# Shaping a minibinder against CbiX

The target is the bacterial cobalamin (vitamin B12) biosynthesis protein CbiX, or one domain of it: METKKAVLIVSHGSRSKDAVAEFHQVVELVSSRYTSTEVKGAFMELSQPDIPTVVKELSESEVTDIAVIPYFLFMGNHIKLDIPKILEEQKALYPHLNFKFGRPIGFEPLLRDILIKRIEEVESK

The starting binder has 67 residues: NPPPMTYDELLERKGELYEELQATYELLDEAEERGSSEVPALERRAAALKQAIQALKQAQPDWVAQQ

Backbone model:
Amino acid sequence: METKKAVLIVSHGSRSKDAVAEFHQVVELVSSRYTSTEVKGAFMELSQPDIPTVVKELSESEVTDIAVIPYFLFMGNHIKLDIPKILEEQKALYPHLNFKFGRPIGFEPLLRDILIKRIEEVESK
Amino acid sequence: NPPPMTYDELLERKGELYEELQATYELLDEAEERGSSEVPALERRAAALKQAIQALKQAQPDWVAQQ
Repeated sequence: METKKAVLIVSHGSRSKDAVAEFHQVVELVSSRYTSTEVKGAFMELSQPDIPTVVKELSESEVTDIAVIPYFLFMGNHIKLDIPKILEEQKALYPHLNFKFGRPIGFEPLLRDILIKRIEEVESK
Repeated sequence: NPPPMTYDELLERKGELYEELQATYELLDEAEERGSSEVPALERRAAALKQAIQALKQAQPDWVAQQ
């Protein structure tokens, strides 16, 4: 069976609709870098869609492999356990899907330039 | 007893609850800004919606086992 890849970017969720909208902008930015790979967003809490909803959509396509990328600066033990448990349940429901769970942002040298930009913005006022 | 909810219906119901929760938080934000007496009622509604969503999430493993 041929491999067809998708990416699922996961955020915690927020009661703030502005924060939800910003997450969707991040997902669209990543998606625009790909032509044949679907890039979708999901939330753990508070907002739709959640992981099961997006996985169902992908299960109805030609997708076979889903890279699950947590959009978190840091991930606590509870979140690290919850996402893998959800993915295990999804695998049982859709055995043809293969999930790979990536690392959160964490320590990432690219963040330095972002922070320097924010510092310069404050200092230029 | 009503028939068991299908998995598709469970996902649709969660989506509806998430939409209702977001709408409730928007009302809560507005009510908090104006100091409305509605704030406690809106907080209770948000809490009830969160509990309903959690109950559906907890039922999901049982639903998968029935498939």

The site combines target loops, carrying Arg15 and the stretch from Met44 to Asp50, with helical residues including Pro52, Lys56, Glu89 and Leu93. The binder meets it with two helices. All structures and binding outcomes here are model predictions, not experimental measurements.

## Design 1

Problem: What does tyrosine in place of Pro61, in the binder's second helix, do?

Solution: Predicted affinity is much higher. Proline rested against target Glu89, whereas tyrosine lies against Lys85, perhaps because a broad ring suits lysine's long hydrocarbon stem. Binder Leu11 and Leu28 also pick up contacts with target Thr53 and Arg15, respectively. This becomes the working design.

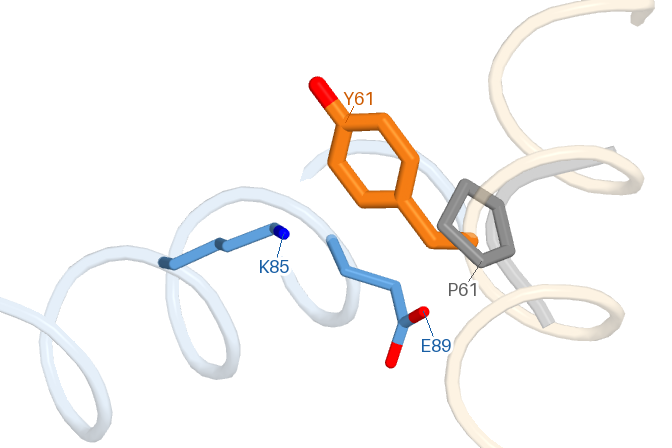
Tyrosine in place of Pro61 near target Lys85 and Glu89, with the old side chain gray, the new one orange and target residues blue. Throughout, dashed lines are the polar contacts of just the one model drawn; the text goes by what most predictions agree on, which may be fewer bonds.

## Design 2

Problem: How does phenylalanine in place of Leu21, in the first helix, fare?

Solution: It ranks worse and is dropped. Both side chains pack against target Leu46, while binder Leu28 loses touch with target Arg15. The rigid ring may fit less comfortably than leucine.

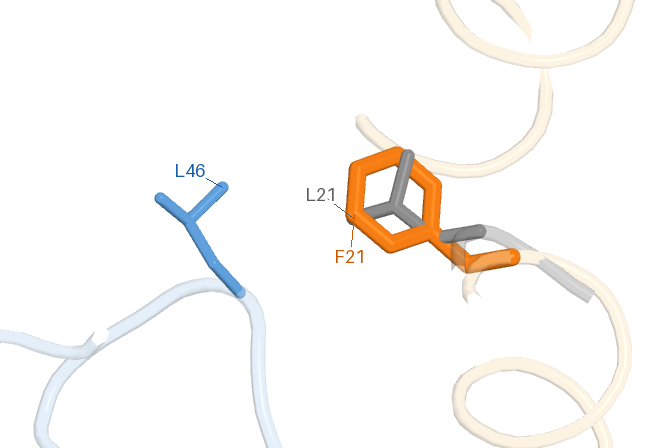
Phenylalanine in place of Leu21, with target Leu46.

## Design 3

Problem: What follows from histidine in place of Val64, in the second helix?

Solution: A large predicted loss follows, so valine stays. It sat against target Glu89, possibly in a space too tight for a polar ring. With histidine, the binder cannot be placed reliably, leaving the new contacts unknown.

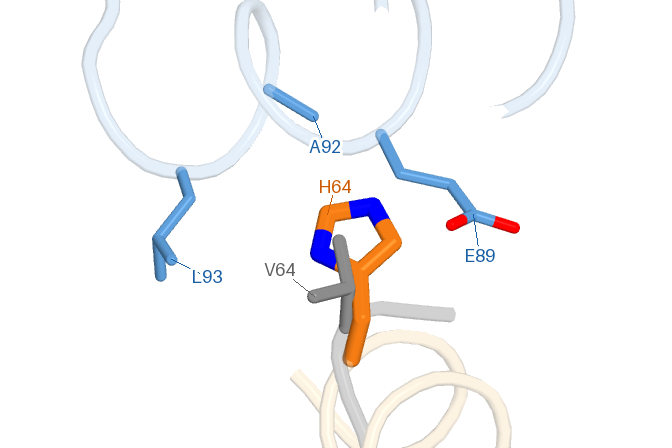
Histidine in place of Val64, with target Glu89, Ala92 and Leu93.

## Design 4

Problem: What about glutamine in place of Leu21?

Solution: Predicted affinity is about the same, and leucine is kept. Glutamine still packs against target Leu46, suggesting that a polar tip is tolerated. Binder Leu28 again leaves target Arg15, so that loss alone is unlikely to explain phenylalanine's result.

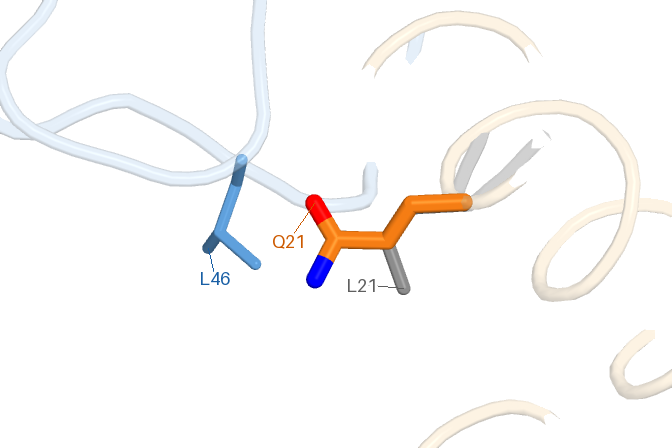
Glutamine in place of Leu21, with target Leu46.

## Design 5

Problem: How do glutamine in place of Lys50 and alanine in place of Val64, both in the second helix, combine?

Solution: The pair ranks worse, and neither is kept. Binder position 50 only grazes target Leu46 either way, while alanine retains valine's contact with target Glu89 and adds Leu93. These contacts do not explain the loss, and either mutation could be responsible.

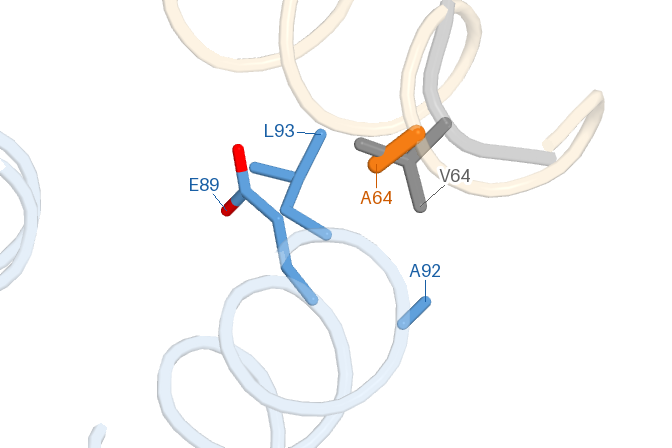
Alanine in place of Val64, with target Glu89, Ala92 and Leu93.

## Design 6

Problem: What comes of aspartate in place of Glu26, in the first helix?

Solution: The ranking hardly moves, and glutamate stays. The shorter acid preserves both the packing and the salt bridge, a pairing of opposite charges, with target Lys17. Lysine's flexibility probably accommodates either length.

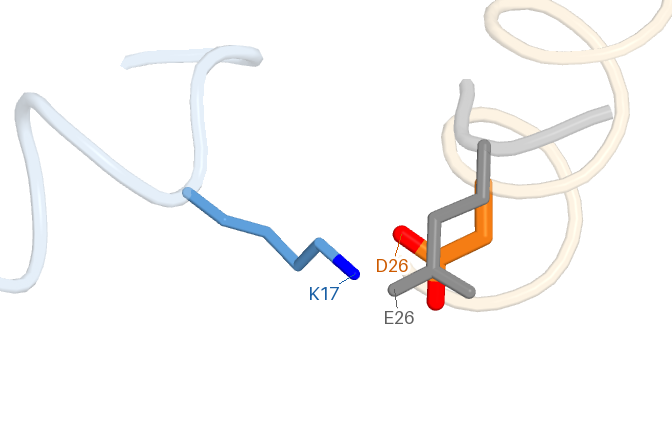
Aspartate in place of Glu26, with target Lys17.

## Design 7

Problem: How does methionine in place of Val64 compare?

Solution: Predicted affinity is much lower, so it is discarded. Methionine touches target Leu93 as well as valine's partner, Glu89, but extra contact need not mean a better fit. As with histidine, greater size may be the difficulty.

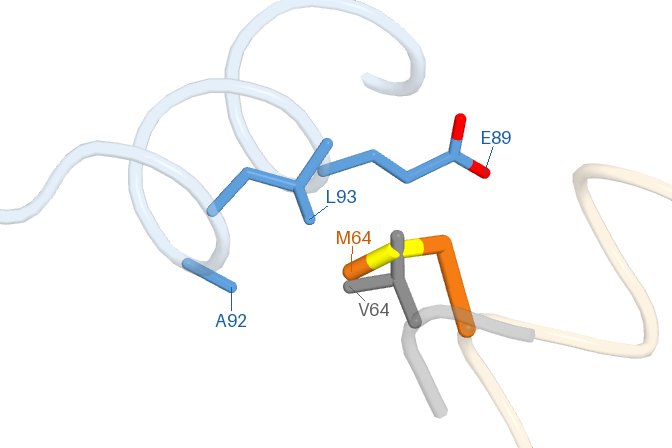
Methionine in place of Val64, with target Glu89, Ala92 and Leu93.

## Design 8

Problem: What happens with asparagine in place of Gly15 and phenylalanine in place of Tyr25, both in the first helix?

Solution: There is a predicted gain, and both join the working design. Glycine only brushed target Gln48, whereas asparagine hydrogen-bonds to Thr53. Phenylalanine, lacking tyrosine's hydroxyl, stays against target Arg15 and also meets the nonpolar Leu46. Binder Glu19 gains a backbone hydrogen bond with target Gln48. Either mutation, or both, could account for the improvement.

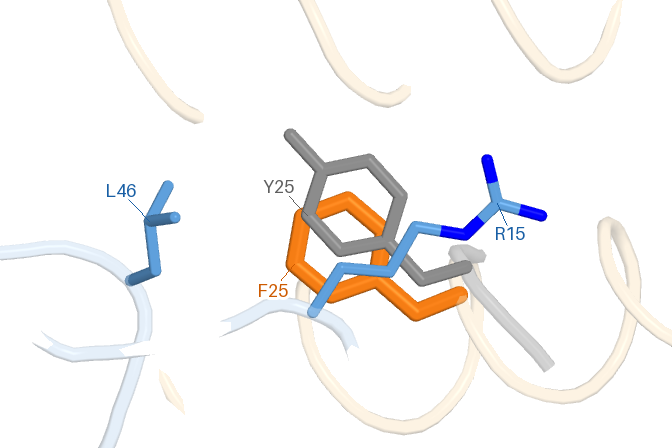
Phenylalanine in place of Tyr25, with target Arg15 and Leu46.

## Design 9

Problem: What is the effect of leucine in place of Glu26?

Solution: Predicted affinity is essentially unchanged, and glutamate remains. Uncharged leucine gives up the salt bridge and scarcely reaches target Lys17. That bridge apparently contributes little, as is common for charge pairs exposed to water.

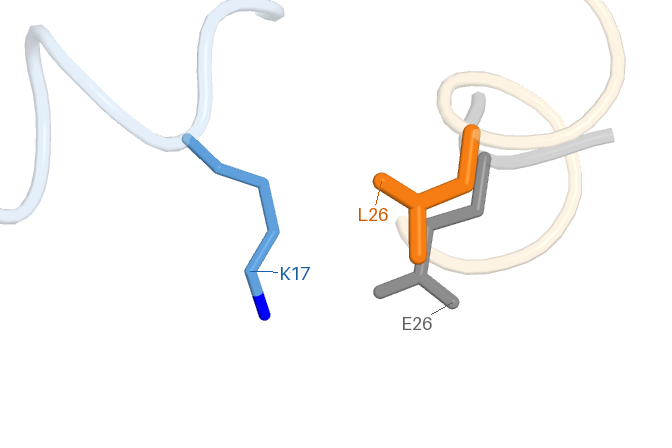
Leucine in place of Glu26, with target Lys17.

## Design 10

Problem: Where does methionine in place of Leu28, in the first helix, rank?

Solution: It ranks about level and is not adopted. Both nonpolar side chains lie against target Arg15, probably serving equally well. The backbone hydrogen bond between binder Glu19 and target Gln48 disappears without evident cost.

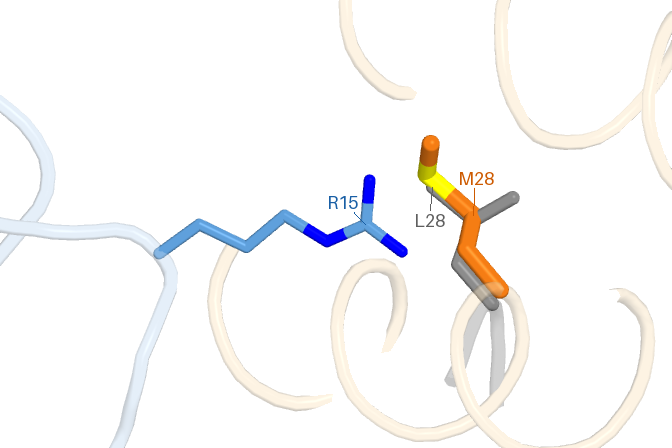
Methionine in place of Leu28, with target Arg15.

## Design 11

Problem: What does tyrosine in place of Lys14, in the first helix, bring?

Solution: It brings a large predicted loss, so lysine stays. Lysine formed a salt bridge with target Asp50, which neutral tyrosine cannot reproduce. No dependable bound arrangement emerges, so lost charge and added bulk are both possible causes.

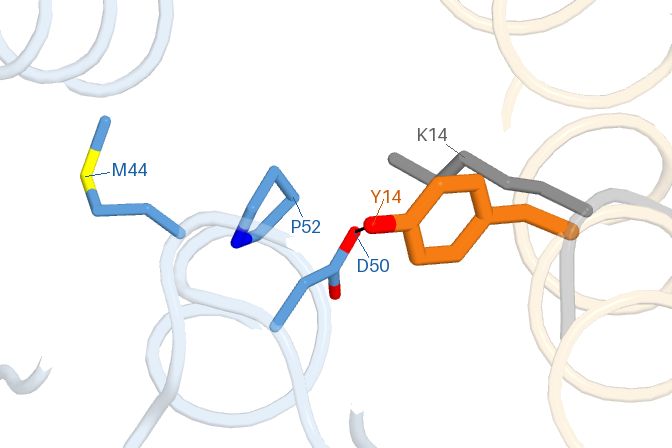
Tyrosine in place of Lys14, with target Met44, Asp50 and Pro52.

## Design 12

Problem: How do histidine in place of Tyr7, in the first helix, and tyrosine in place of Val64 fare together?

Solution: They rank far worse and are dropped. Binder Tyr7 hydrogen-bonded to target Glu89 and Gln90 and packed against Leu93, while binder Val64 by now touched both Glu89 and Leu93. The mutant's position on the target is uncertain. Crowding at position 64 would fit the earlier results, but the two effects cannot be separated.

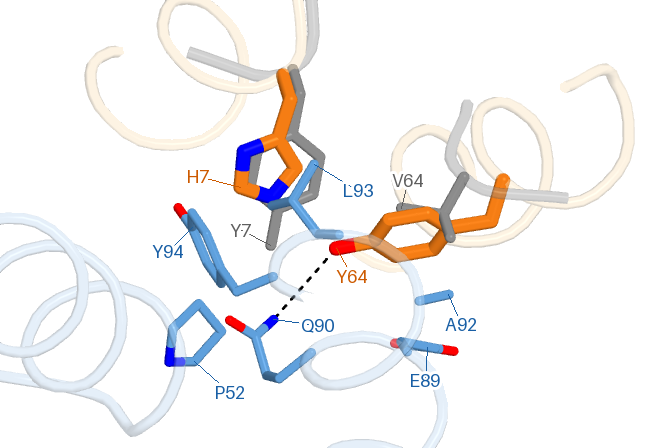
Histidine in place of Tyr7 and tyrosine in place of Val64, with target residues including Glu89, Gln90 and Leu93.

## Design 13

Problem: What results from glutamine in place of Leu11, in the first helix?

Solution: Predicted affinity is higher, making this the working design. Leucine packed against target Pro52, Thr53 and Lys56, whereas glutamine hydrogen-bonds to Asp50 and Thr53. An amide seems to suit this polar patch better, even though binder Asn15 and Glu19 lose their hydrogen bonds to target Thr53 and Gln48.

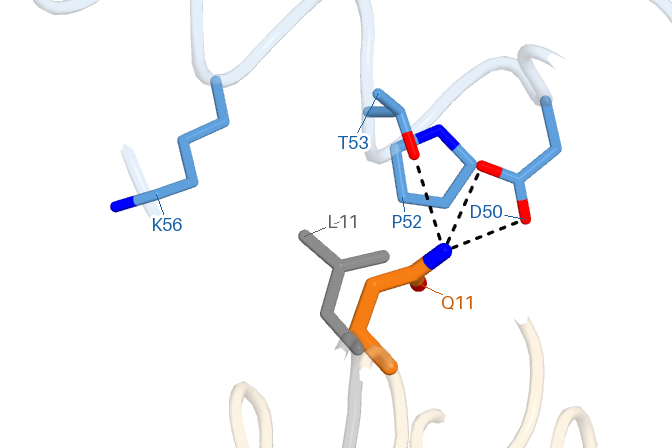
Glutamine in place of Leu11, with target Asp50, Pro52, Thr53 and Lys56.

## Design 14

Problem: How does tryptophan in place of Phe25 perform?

Solution: It ranks much the same, so phenylalanine stays. The larger ring system keeps target Arg15 and Leu46 and reaches Ser14, while binder Tyr18 gains a hydrogen bond to target Asp50. Phenylalanine may already cover the surface that matters.

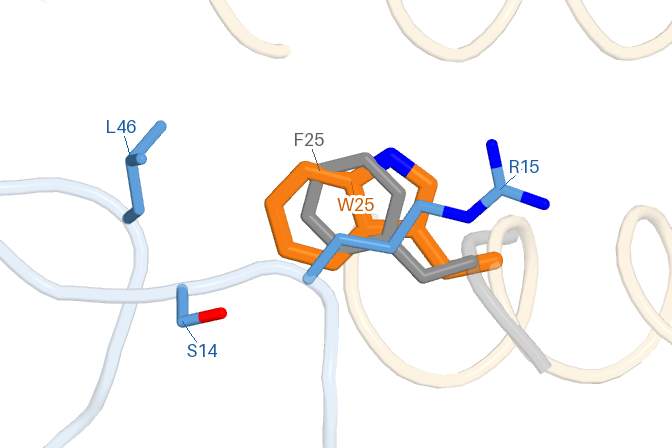
Tryptophan in place of Phe25, with target Ser14, Arg15 and Leu46.

## Design 15

Problem: What about leucine in place of Gln22, in the first helix, with alanine in place of Phe25?

Solution: Predicted affinity is far lower, and neither is retained. Glutamine skimmed several target residues, whereas leucine settles against Lys17. Alanine keeps target Arg15 but misses Leu46. Binder Lys57 also loses its links to target Met44 and Glu45, and binder Leu28 leaves target Arg15. Removing the ring is a plausible cause, though the mutation at position 22 may share responsibility.

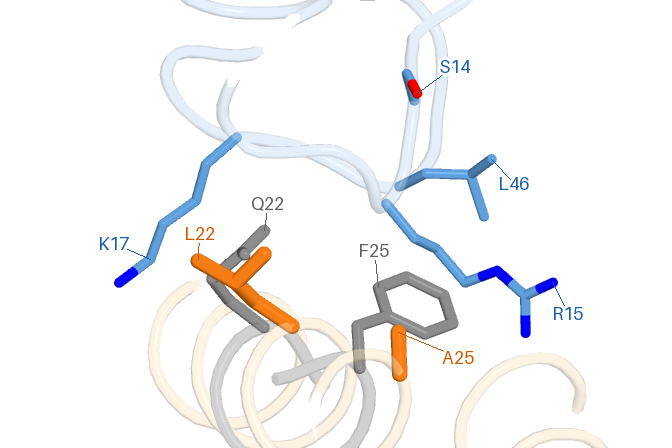
Leucine in place of Gln22 and alanine in place of Phe25, with target Ser14, Arg15, Lys17 and Leu46.

## Design 16

Problem: What does aspartate in place of Phe25 do?

Solution: It ranks far worse and is set aside. Aspartate forms a salt bridge with target Arg15 but gives up Leu46. Binder Leu28, Asp29 and Glu32 all lose their contacts with that arginine, which now lies near the like-charged binder Lys50. One new charge pair seems a poor trade for the ring and its surrounding network.

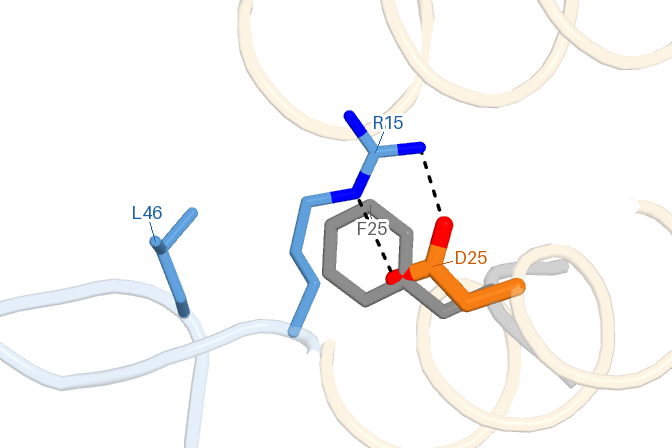
Aspartate in place of Phe25, with target Arg15 and Leu46.

## Design 17

Problem: How do methionine in place of Gln22 and isoleucine in place of Phe25 combine?

Solution: The result is a large predicted loss, so both are dropped. Methionine packs against target Leu46, which glutamine only grazed, but isoleucine holds only Arg15. Binder Tyr18 and Lys50 lose target Leu46, and binder Leu28 loses Arg15. Nonpolar character may not substitute for a flat ring, although neither mutation is tested alone.

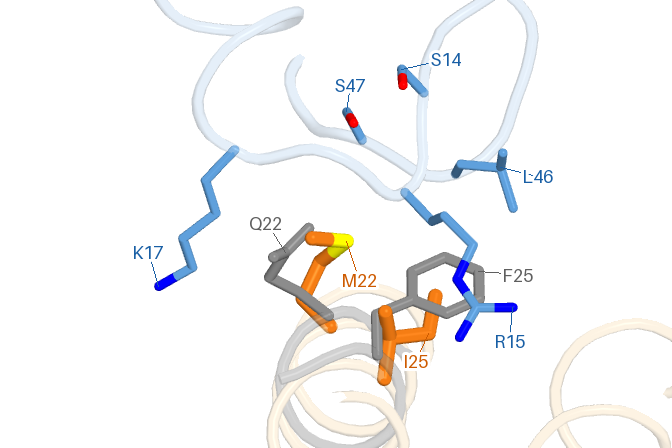
Methionine in place of Gln22 and isoleucine in place of Phe25, with target residues including Arg15, Lys17 and Leu46.

## Design 18

Problem: What does methionine in place of Leu28 do now that the binder carries Gln11?

Solution: Predicted affinity again holds steady, and leucine stays. Methionine takes over its packing against target Arg15, suggesting that either side chain serves.

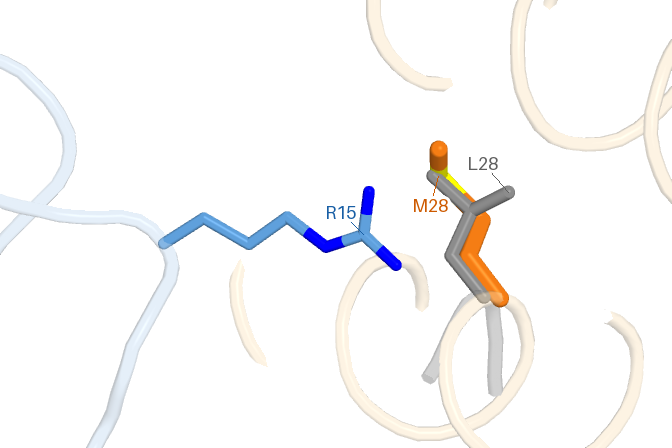
Methionine in place of Leu28, with target Arg15.

## The resulting binder

Design 13 is the best overall and ranks far better than the start, with a confidently predicted interface. It carries Gln11, Asn15, Phe25 and Tyr61: NPPPMTYDELQERKNELYEELQATFELLDEAEERGSSEVPALERRAAALKQAIQALKQAQYDWVAQQ

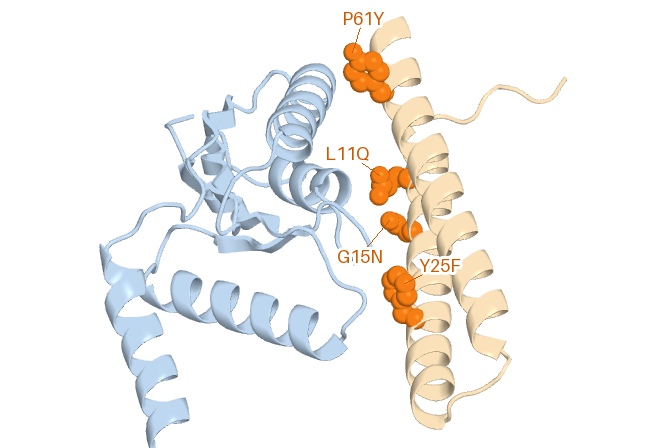
The final complex, with the target pale blue, the binder pale orange and side chains that differ from the start as orange spheres.

## What the target wants

In the binder's first helix, the predictions favor an aromatic ring at position 25, spanning target Arg15 and Leu46, with phenylalanine and tryptophan about equal. They also favor glutamine at 11, hydrogen-bonding to target Asp50 and Thr53, and lysine at 14, pairing with Asp50. In the second helix, they favor tyrosine at 61 against target Lys85 and compact valine at 64 against Glu89 and Leu93.

Other binder residues support the modelled interface but are not tested individually. Tyr7 meets target Glu89, Gln90 and Leu93; Tyr18 covers the Leu46 loop; Asp29 and Glu32 pair with target Arg15; and Gln54 and Lys57 engage target Glu45.

The predictions allow leucine or glutamine at binder position 21, either acid or leucine at 26, and leucine or methionine at 28. They argue against phenylalanine at 21, tyrosine at 14, larger side chains at 64, and giving up the ring at 25, even for a new salt bridge.